Designing a nanobody against an SH3 domain-containing protein

The nanobody covers a patch of strands and adjoining loops on an SH3 domain-containing protein from Pseudonocardiaceae. This surface mixes nonpolar side chains with arginines, aspartates and amides. Binding is not tested by experiment here: every structure and outcome is a computed prediction.

Target sequence: MGTRLRKFGAGLAAFMLATTGASIFTASPAVAAVPCGPSAPDKDTRIAQTVNKDPRFPLGVQMRTGPGLNCDPIVRVPWEAWVDLNCFRRGDSVNGVTTWSAVRFAQHFGWISDYHLSGQGSNFNCG

Starting nanobody: EVQLVESGGGTVQPGGSLRLSCEVSGTTLEIDLMGWDRQAPGKQRELVATISSRGVIYYADSVKGRFAISRDKDKNTVYLEMNNLKPEDTAVYYCDVDLYDPAANKEAHSWGQGTQVTVSS

Backbone model:
Amino acid sequence: MGTRLRKFGAGLAAFMLATTGASIFTASPAVAAVPCGPSAPDKDTRIAQTVNKDPRFPLGVQMRTGPGLNCDPIVRVPWEAWVDLNCFRRGDSVNGVTTWSAVRFAQHFGWISDYHLSGQGSNFNCG
Amino acid sequence: EVQLVESGGGTVQPGGSLRLSCEVSGTTLEIDLMGWDRQAPGKQRELVATISSRGVIYYADSVKGRFAISRDKDKNTVYLEMNNLKPEDTAVYYCDVDLYDPAANKEAHSWGQGTQVTVSS
């Protein structure tokens, strides 16, 4: 499973930079990358269905190696597919939802944002 | 800005073979995943195959064992080798990509205009 390090964003750079006074007109401070490859014990016996709430991605949602957009993709899970839930962790926000469930889909295991899972994904924190 | 150029479609007899190609240009973003989907007349668009940046491959059940996806990272090109083609494979085939912007921590998706594959006797 791979890890992708998030670069400093165009927002809040603290500090930096050519300076001309007390005003900060620079990029945002670095946002810490979400760890990829975290453990996900099978605490949830339920299944969920992938739910299309984003017209930019008409074919499905990416399953990733961790609960963040910085984590490498594994496969695209088609919309309306059933996945087996393990547990959830907090990670990157997707349309205001900061939790991701670890799921099994076919032979693949990974993380999907709860924004795209029926019932808001797993109710059990992975710990 | 992102451009996907598909090629390799055409008409073949049942049992024949075709190789589709798609070259992605006009972006400096990371190409997280490349794939192929298809849409037959009167049917919903369906995922055919994907290959991730780490080489993880997915196939729809309807094409397993007959189709092979591959990519050339140096050329940002994805291929679909289609063998033992059947009339039910007749469709417009679309190349698509999932992109990742590490500076913004954002994902995006684009796809091409499609190439026709027709399998008829």
């Amino acid at each position: 499973m791979g890890t992708r390090l998030r670069k400093f964003g165009a927002g809040l750079a603290a500090f930096m930079l050519a300076t001309t006074g007390a005003s900060i007109f620079t990029a945002s401070p670095a946002v810490a990358a979400v760890p990829c490859g975290p453990s996900a014990p099978d605490k949830d016996t339920r299944i969920a269905q992938t739910v299309n709430k984003d017209p930019r991605f008409p074919l499905g949602v990416q399953m990733r190696t961790g609960p963040g957009l910085n984590c490498d993709p594994i496969v695209r899970v088609p919309w309306e597919a059933w996945v087996d839930l393990n547990c959830f962790r907090r990670g990157d926000s997707v349309n205001g939802v900061t939790t991701w469930s670890a799921v099994r889909f076919a032979q693949h295991f990974g993380w999907i944002s709860d924004y795209h899972l029926s019932g808001q994904g797993s109710n059990f924190n992975c710990g | 800005e992102v451009q996907l150029v598909e090629s390799g479609g055409g008409t073949v007899q049942p049992g024949g073979s075709l190789r589709l190609s798609c070259e992605v240009s006009g972006t400096t973003l990371e190409i997280d995943l490349m794939g192929w989907d298809r849409q037959a007349p009167g049917k919903q668009r369906e995922l055919v195959a994907t290959i991730s940046s780490r080489g993880v491959i997915y196939y729809a059940d309807s094409v397993k064992g007959r189709f092979a996806i591959s990519r050339d990272k140096d050329k940002n090109t994805v291929y679909l080798e289609m063998n033992n083609l059947k009339p039910e494979d007749t469709a417009v085939y679309y190349c698509d990509v999932d992109l990742y912007d590490p500076a913004a921590n954002k994902e995006a998706h684009s796809w091409g205009q499609g190439t026709q594959v027709t399998v008829s006797s």

Numbering is sequential along each chain, without an antibody scheme. Each variant is made from and compared with the reference, the best design so far, which is initially the starting nanobody.

1. Changing Asn105 to Leu in CDR3 is predicted to make binding far worse. Asparagine hydrogen-bonds to the target's loop residue Asp92, which leucine's side chain cannot do. The variant has no reliable pose, so blaming the lost bond is an inference.

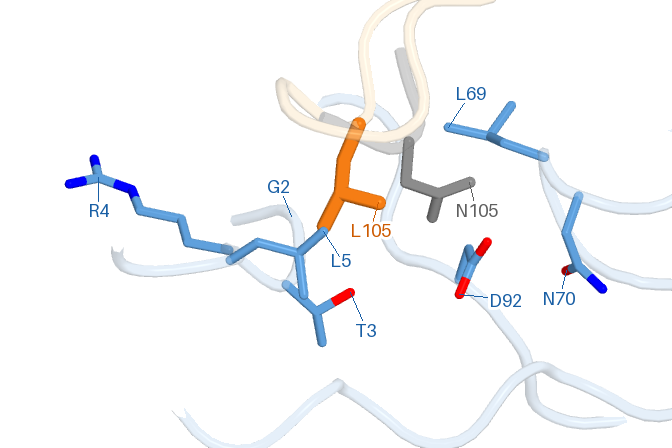
Asn105 to Leu, with the old side chain in gray, the new one in orange, and target residues including Leu69, Asn70 and Asp92 in blue. These views use one predicted model apiece and draw its polar contacts as dashes; the text follows the consensus of the predictions, so the two can differ.

2. With Asp32 to Tyr in CDR1, predicted affinity decreases. Tyrosine still rests on target Pro73, but trades a salt bridge with target Arg64 for a hydrogen bond to the target's Asn70 backbone. Binder Leu33, Ser52 and Asp98 lose packing, suggesting that the bulky ring disturbs the fit.

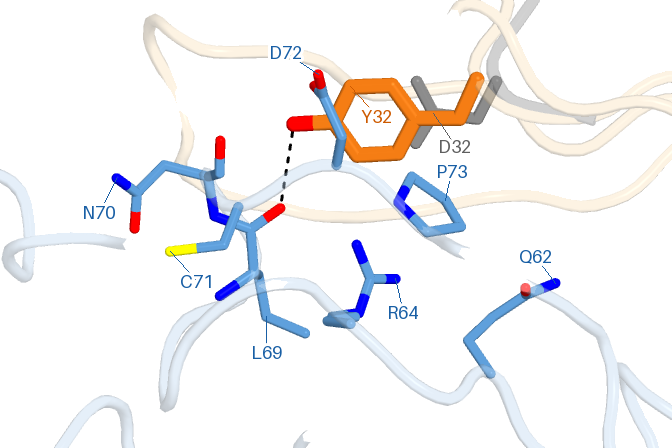
Asp32 to Tyr, with target Arg64, Asn70 and Pro73.

3. Pro102 to Ala in CDR3 leaves predicted affinity about the same. Proline has no lasting target contact, and alanine only grazes target Arg6 and Lys7. New packing of binder Leu47 on target Pro78 and binder Asp96 on target Leu59 brings no evident benefit.

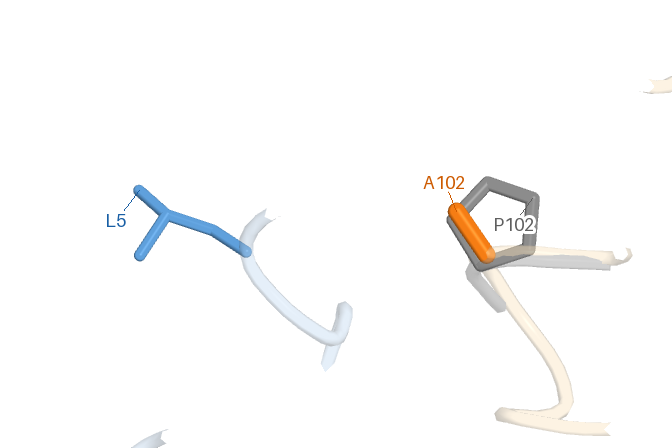
Pro102 to Ala, with target Leu5.

4. Val56 to Leu in CDR2 is expected neither to help nor to hurt. Either side chain lies against the target's strand residue Ile74, so the extra carbon apparently adds little. Binder Leu47 again reaches target Pro78.

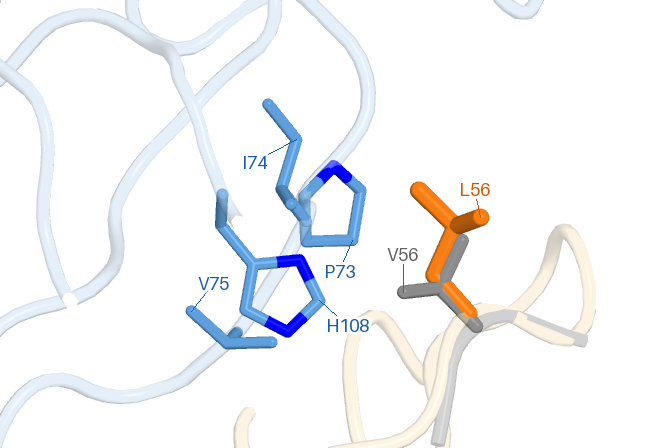
Val56 to Leu, with target Ile74, Val75 and His108.

5. Asn105 to Trp gives a variant expected to be a weaker binder. A large aromatic ring replaces the small amide that bonds to target Asp92. It may fit poorly, but the pose is too uncertain to tell.

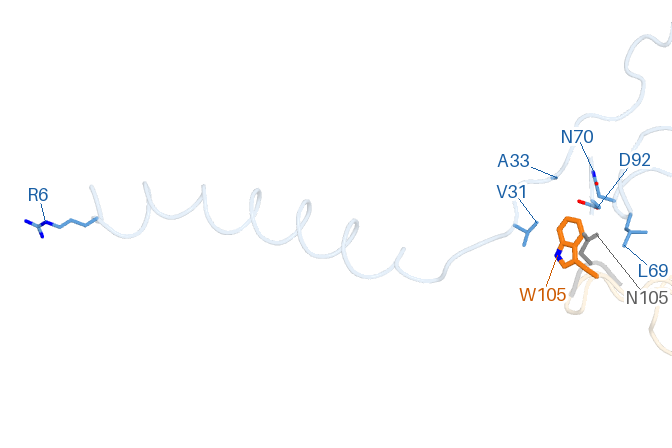
Asn105 to Trp, with target Leu69, Asn70 and Asp92.

6. With Glu30 to Arg in CDR1, the modelled interface improves, and this variant becomes the reference. Glutamate makes no consistent contact, whereas arginine hydrogen-bonds to the backbone of target Asn70. That bond plausibly outweighs repulsion from nearby target Arg64. Binder Leu47 also meets target Pro78, although that contact brings no gain in earlier variants.

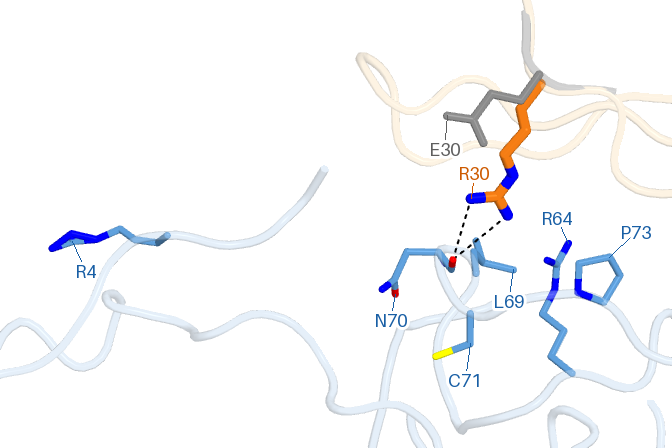
Glu30 to Arg, with target Arg64, Asn70 and Pro73.

7. Pro102 to Arg is predicted to bind about as well as the reference. Neither residue engages the target steadily, which, together with the alanine result, suggests a position outside the working interface.

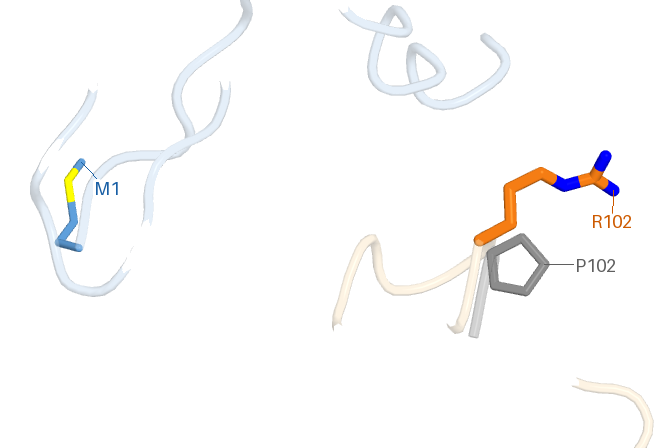
Pro102 to Arg, with target Met1.

8. Changing Leu33 to Ala in CDR1 has little effect on predicted affinity. Leucine sits against target Val75 and Arg76, while alanine merely brushes target Gln62 and Arg76. A new hydrogen bond from binder Ser52 to the target's Ile74 backbone may compensate. The reference keeps leucine.

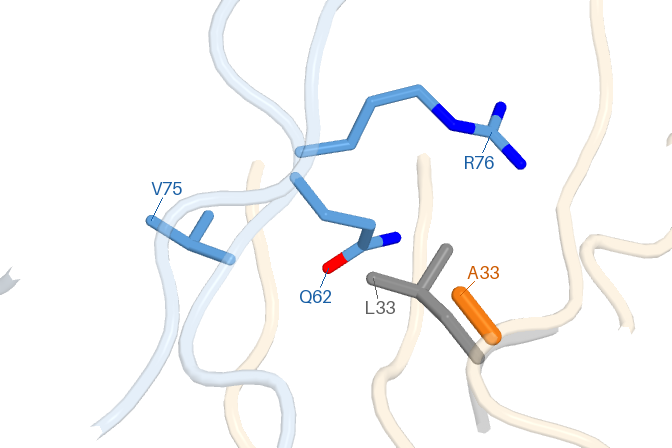
Leu33 to Ala, with target Gln62, Val75 and Arg76.

9. Asn105 to Leu, now alongside Arg30, is again expected to hurt. Leucine gives up the hydrogen bond to target Asp92 and scarcely reaches target Leu69, while binder Arg30 loses its bond to target Asn70. The leucine and tryptophan results together suggest that a small polar side chain suits this position.

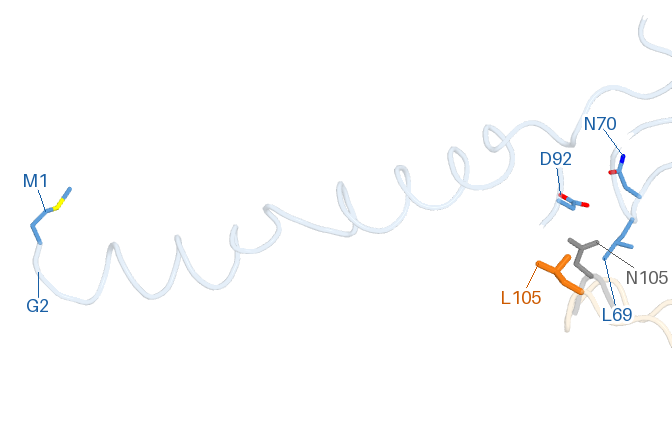
Asn105 to Leu, with target Leu69, Asn70 and Asp92.

10. On changing Ser52 to Asn in CDR2, predicted affinity increases, and the change joins Arg30 in the reference. Serine simply rests on target Pro73; the longer amide hydrogen-bonds to the backbone of target Pro73 and Ile74 and packs against the latter. Nearby, binder Arg30 gains a salt bridge with target Asp72, and binder Leu33 reaches target Pro73. These gains appear to outweigh the costs: binder Asp32 loses its salt bridge with target Arg64 and sits near the like-charged target Asp72, against which binder Arg54 no longer packs.

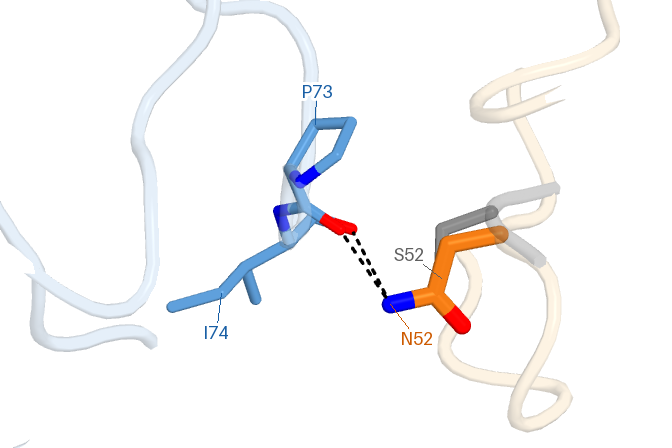
Ser52 to Asn, with target Pro73 and Ile74.

11. The Leu33 to Gly variant is predicted to bind worse. Glycine forfeits leucine's packing on target Pro73, Val75 and Arg76, and binder Arg30 loses its salt bridge, although binder Asp32 regains its own. Since alanine is tolerated in an earlier reference, the cause may be glycine's flexibility, or a larger role for leucine once Asn52 is present.

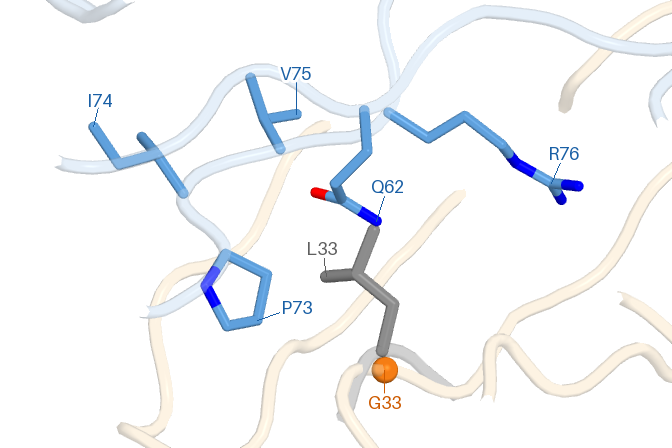
Leu33 to Gly, with target Pro73, Val75 and Arg76.

12. With Val56 to Asn, predicted affinity holds steady. Asparagine lies against target Ile74 just as valine and leucine do, so this contact seems indifferent to polarity. Binder Thr50 loses its packing on target Arg76 without apparent cost.

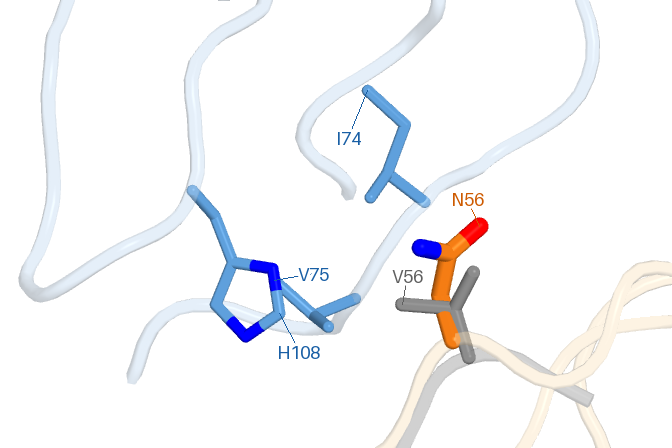
Val56 to Asn, with target Ile74, Val75 and His108.

13. When Tyr100 is changed to Ala in CDR3, the modelled interface deteriorates sharply. The ring covers the target's loop residues Leu69 and Asn70, and alanine holds on to neither. CDR1 contacts also shift, with binder Arg30 losing its salt bridge to target Asp72 and binder Leu33 leaving target Val75. New contacts elsewhere do not compensate, suggesting that the ring anchors this part of the interface.

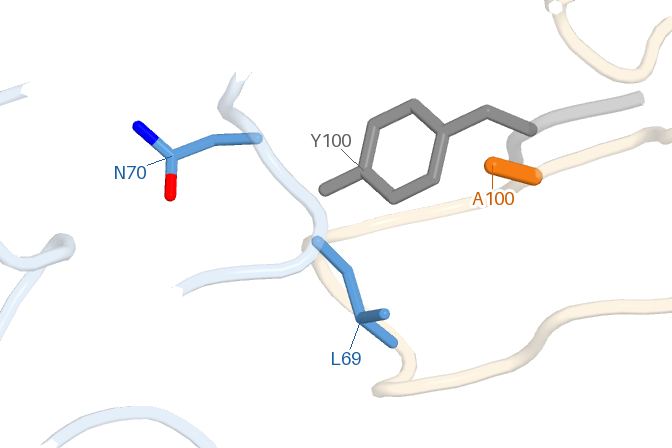
Tyr100 to Ala, with target Leu69 and Asn70.

14. Asn52 to His is expected to give a much weaker binder. The larger, rigid ring may be unable to reproduce the amide's hydrogen bonds to the backbone of target Pro73 and Ile74, though no dependable pose is available to confirm this.

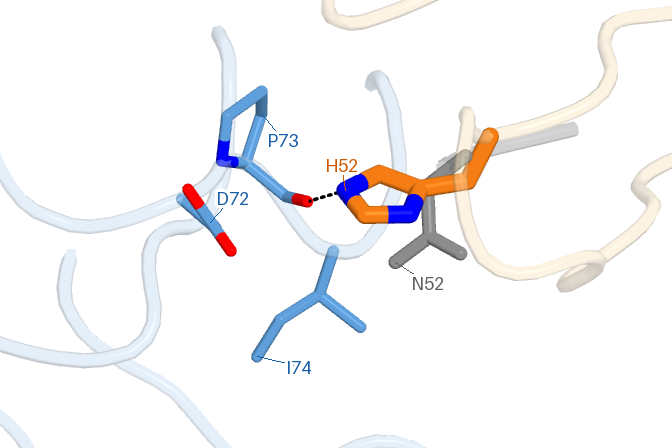
Asn52 to His, with target Asp72, Pro73 and Ile74.

15. His109 to Tyr in CDR3 is expected to help, and is carried into the reference. Histidine touches target Phe57 and hydrogen-bonds to the target's Arg56 backbone. Tyrosine drops that bond but spreads across target Phe57, Pro58 and Arg76, all good partners for an aromatic ring, and binder Leu33 gains contact with target Gln62. The broader packing probably offsets losses at target Arg76, which no longer packs against binder Thr50 or forms a salt bridge with binder Asp96.

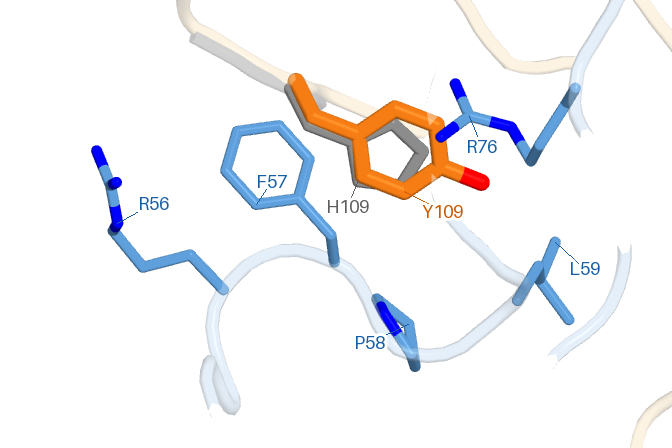
His109 to Tyr, with target Arg56, Phe57, Pro58 and Arg76.

16. Ala108 to Leu in CDR3 makes no appreciable difference to predicted binding. Both residues only skim target Phe57, so the added bulk seems to go unused.

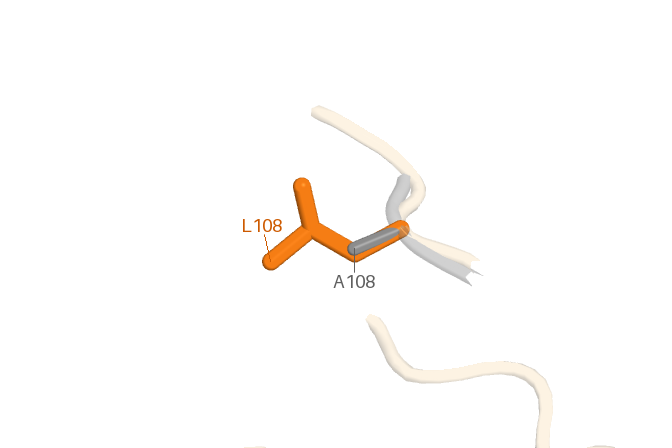
Ala108 to Leu, with no target residue near enough to draw.

17. After Ile57 to Thr in CDR2, predicted affinity is essentially unchanged. Each makes only glancing contact with target Val75 and His108, consistent with a tolerant position at the rim.

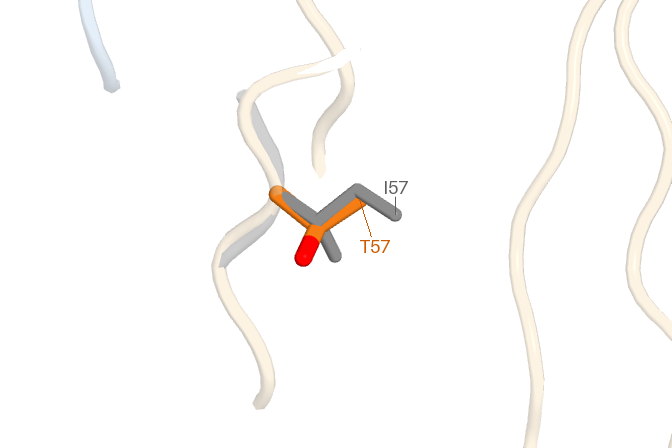
Ile57 to Thr, with the old binder overlaid on the new pose and no target residue near enough to draw.

The best design overall combines Glu30 to Arg, Ser52 to Asn and His109 to Tyr. It is predicted to bind far better than the starting nanobody, and its interface is modelled with confidence.

Final nanobody: EVQLVESGGGTVQPGGSLRLSCEVSGTTLRIDLMGWDRQAPGKQRELVATINSRGVIYYADSVKGRFAISRDKDKNTVYLEMNNLKPEDTAVYYCDVDLYDPAANKEAYSWGQGTQVTVSS

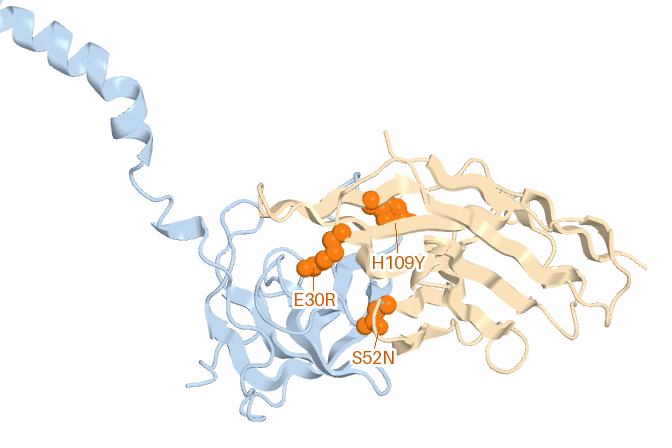
The final complex, with the target in pale blue, the binder in pale orange and the side chains that differ from the start as orange spheres.

Against this target, the predictions favor polar side chains that reach exposed backbone. Binder Arg30 bonds to target Asn70 while pairing with target Asp72, and binder Asn52 bonds to target Pro73. They also favor a small amide at binder position 105, facing target Asp92, and aromatic rings over the loops: binder Tyr100 on target Leu69 and Asn70, and binder Tyr109 on target Phe57 and Pro58. Binder Arg54, Asp98 and Glu107 form salt bridges with target Asp72, Arg76 and Arg64 respectively, although no variant tests their importance.

Binder positions 56, 57, 102 and 108 tolerate the changes tried but gain nothing from them. In the binder, the predictions argue against tyrosine at 32, glycine at 33, histidine at 52, removing the ring at 100, and large nonpolar side chains at 105.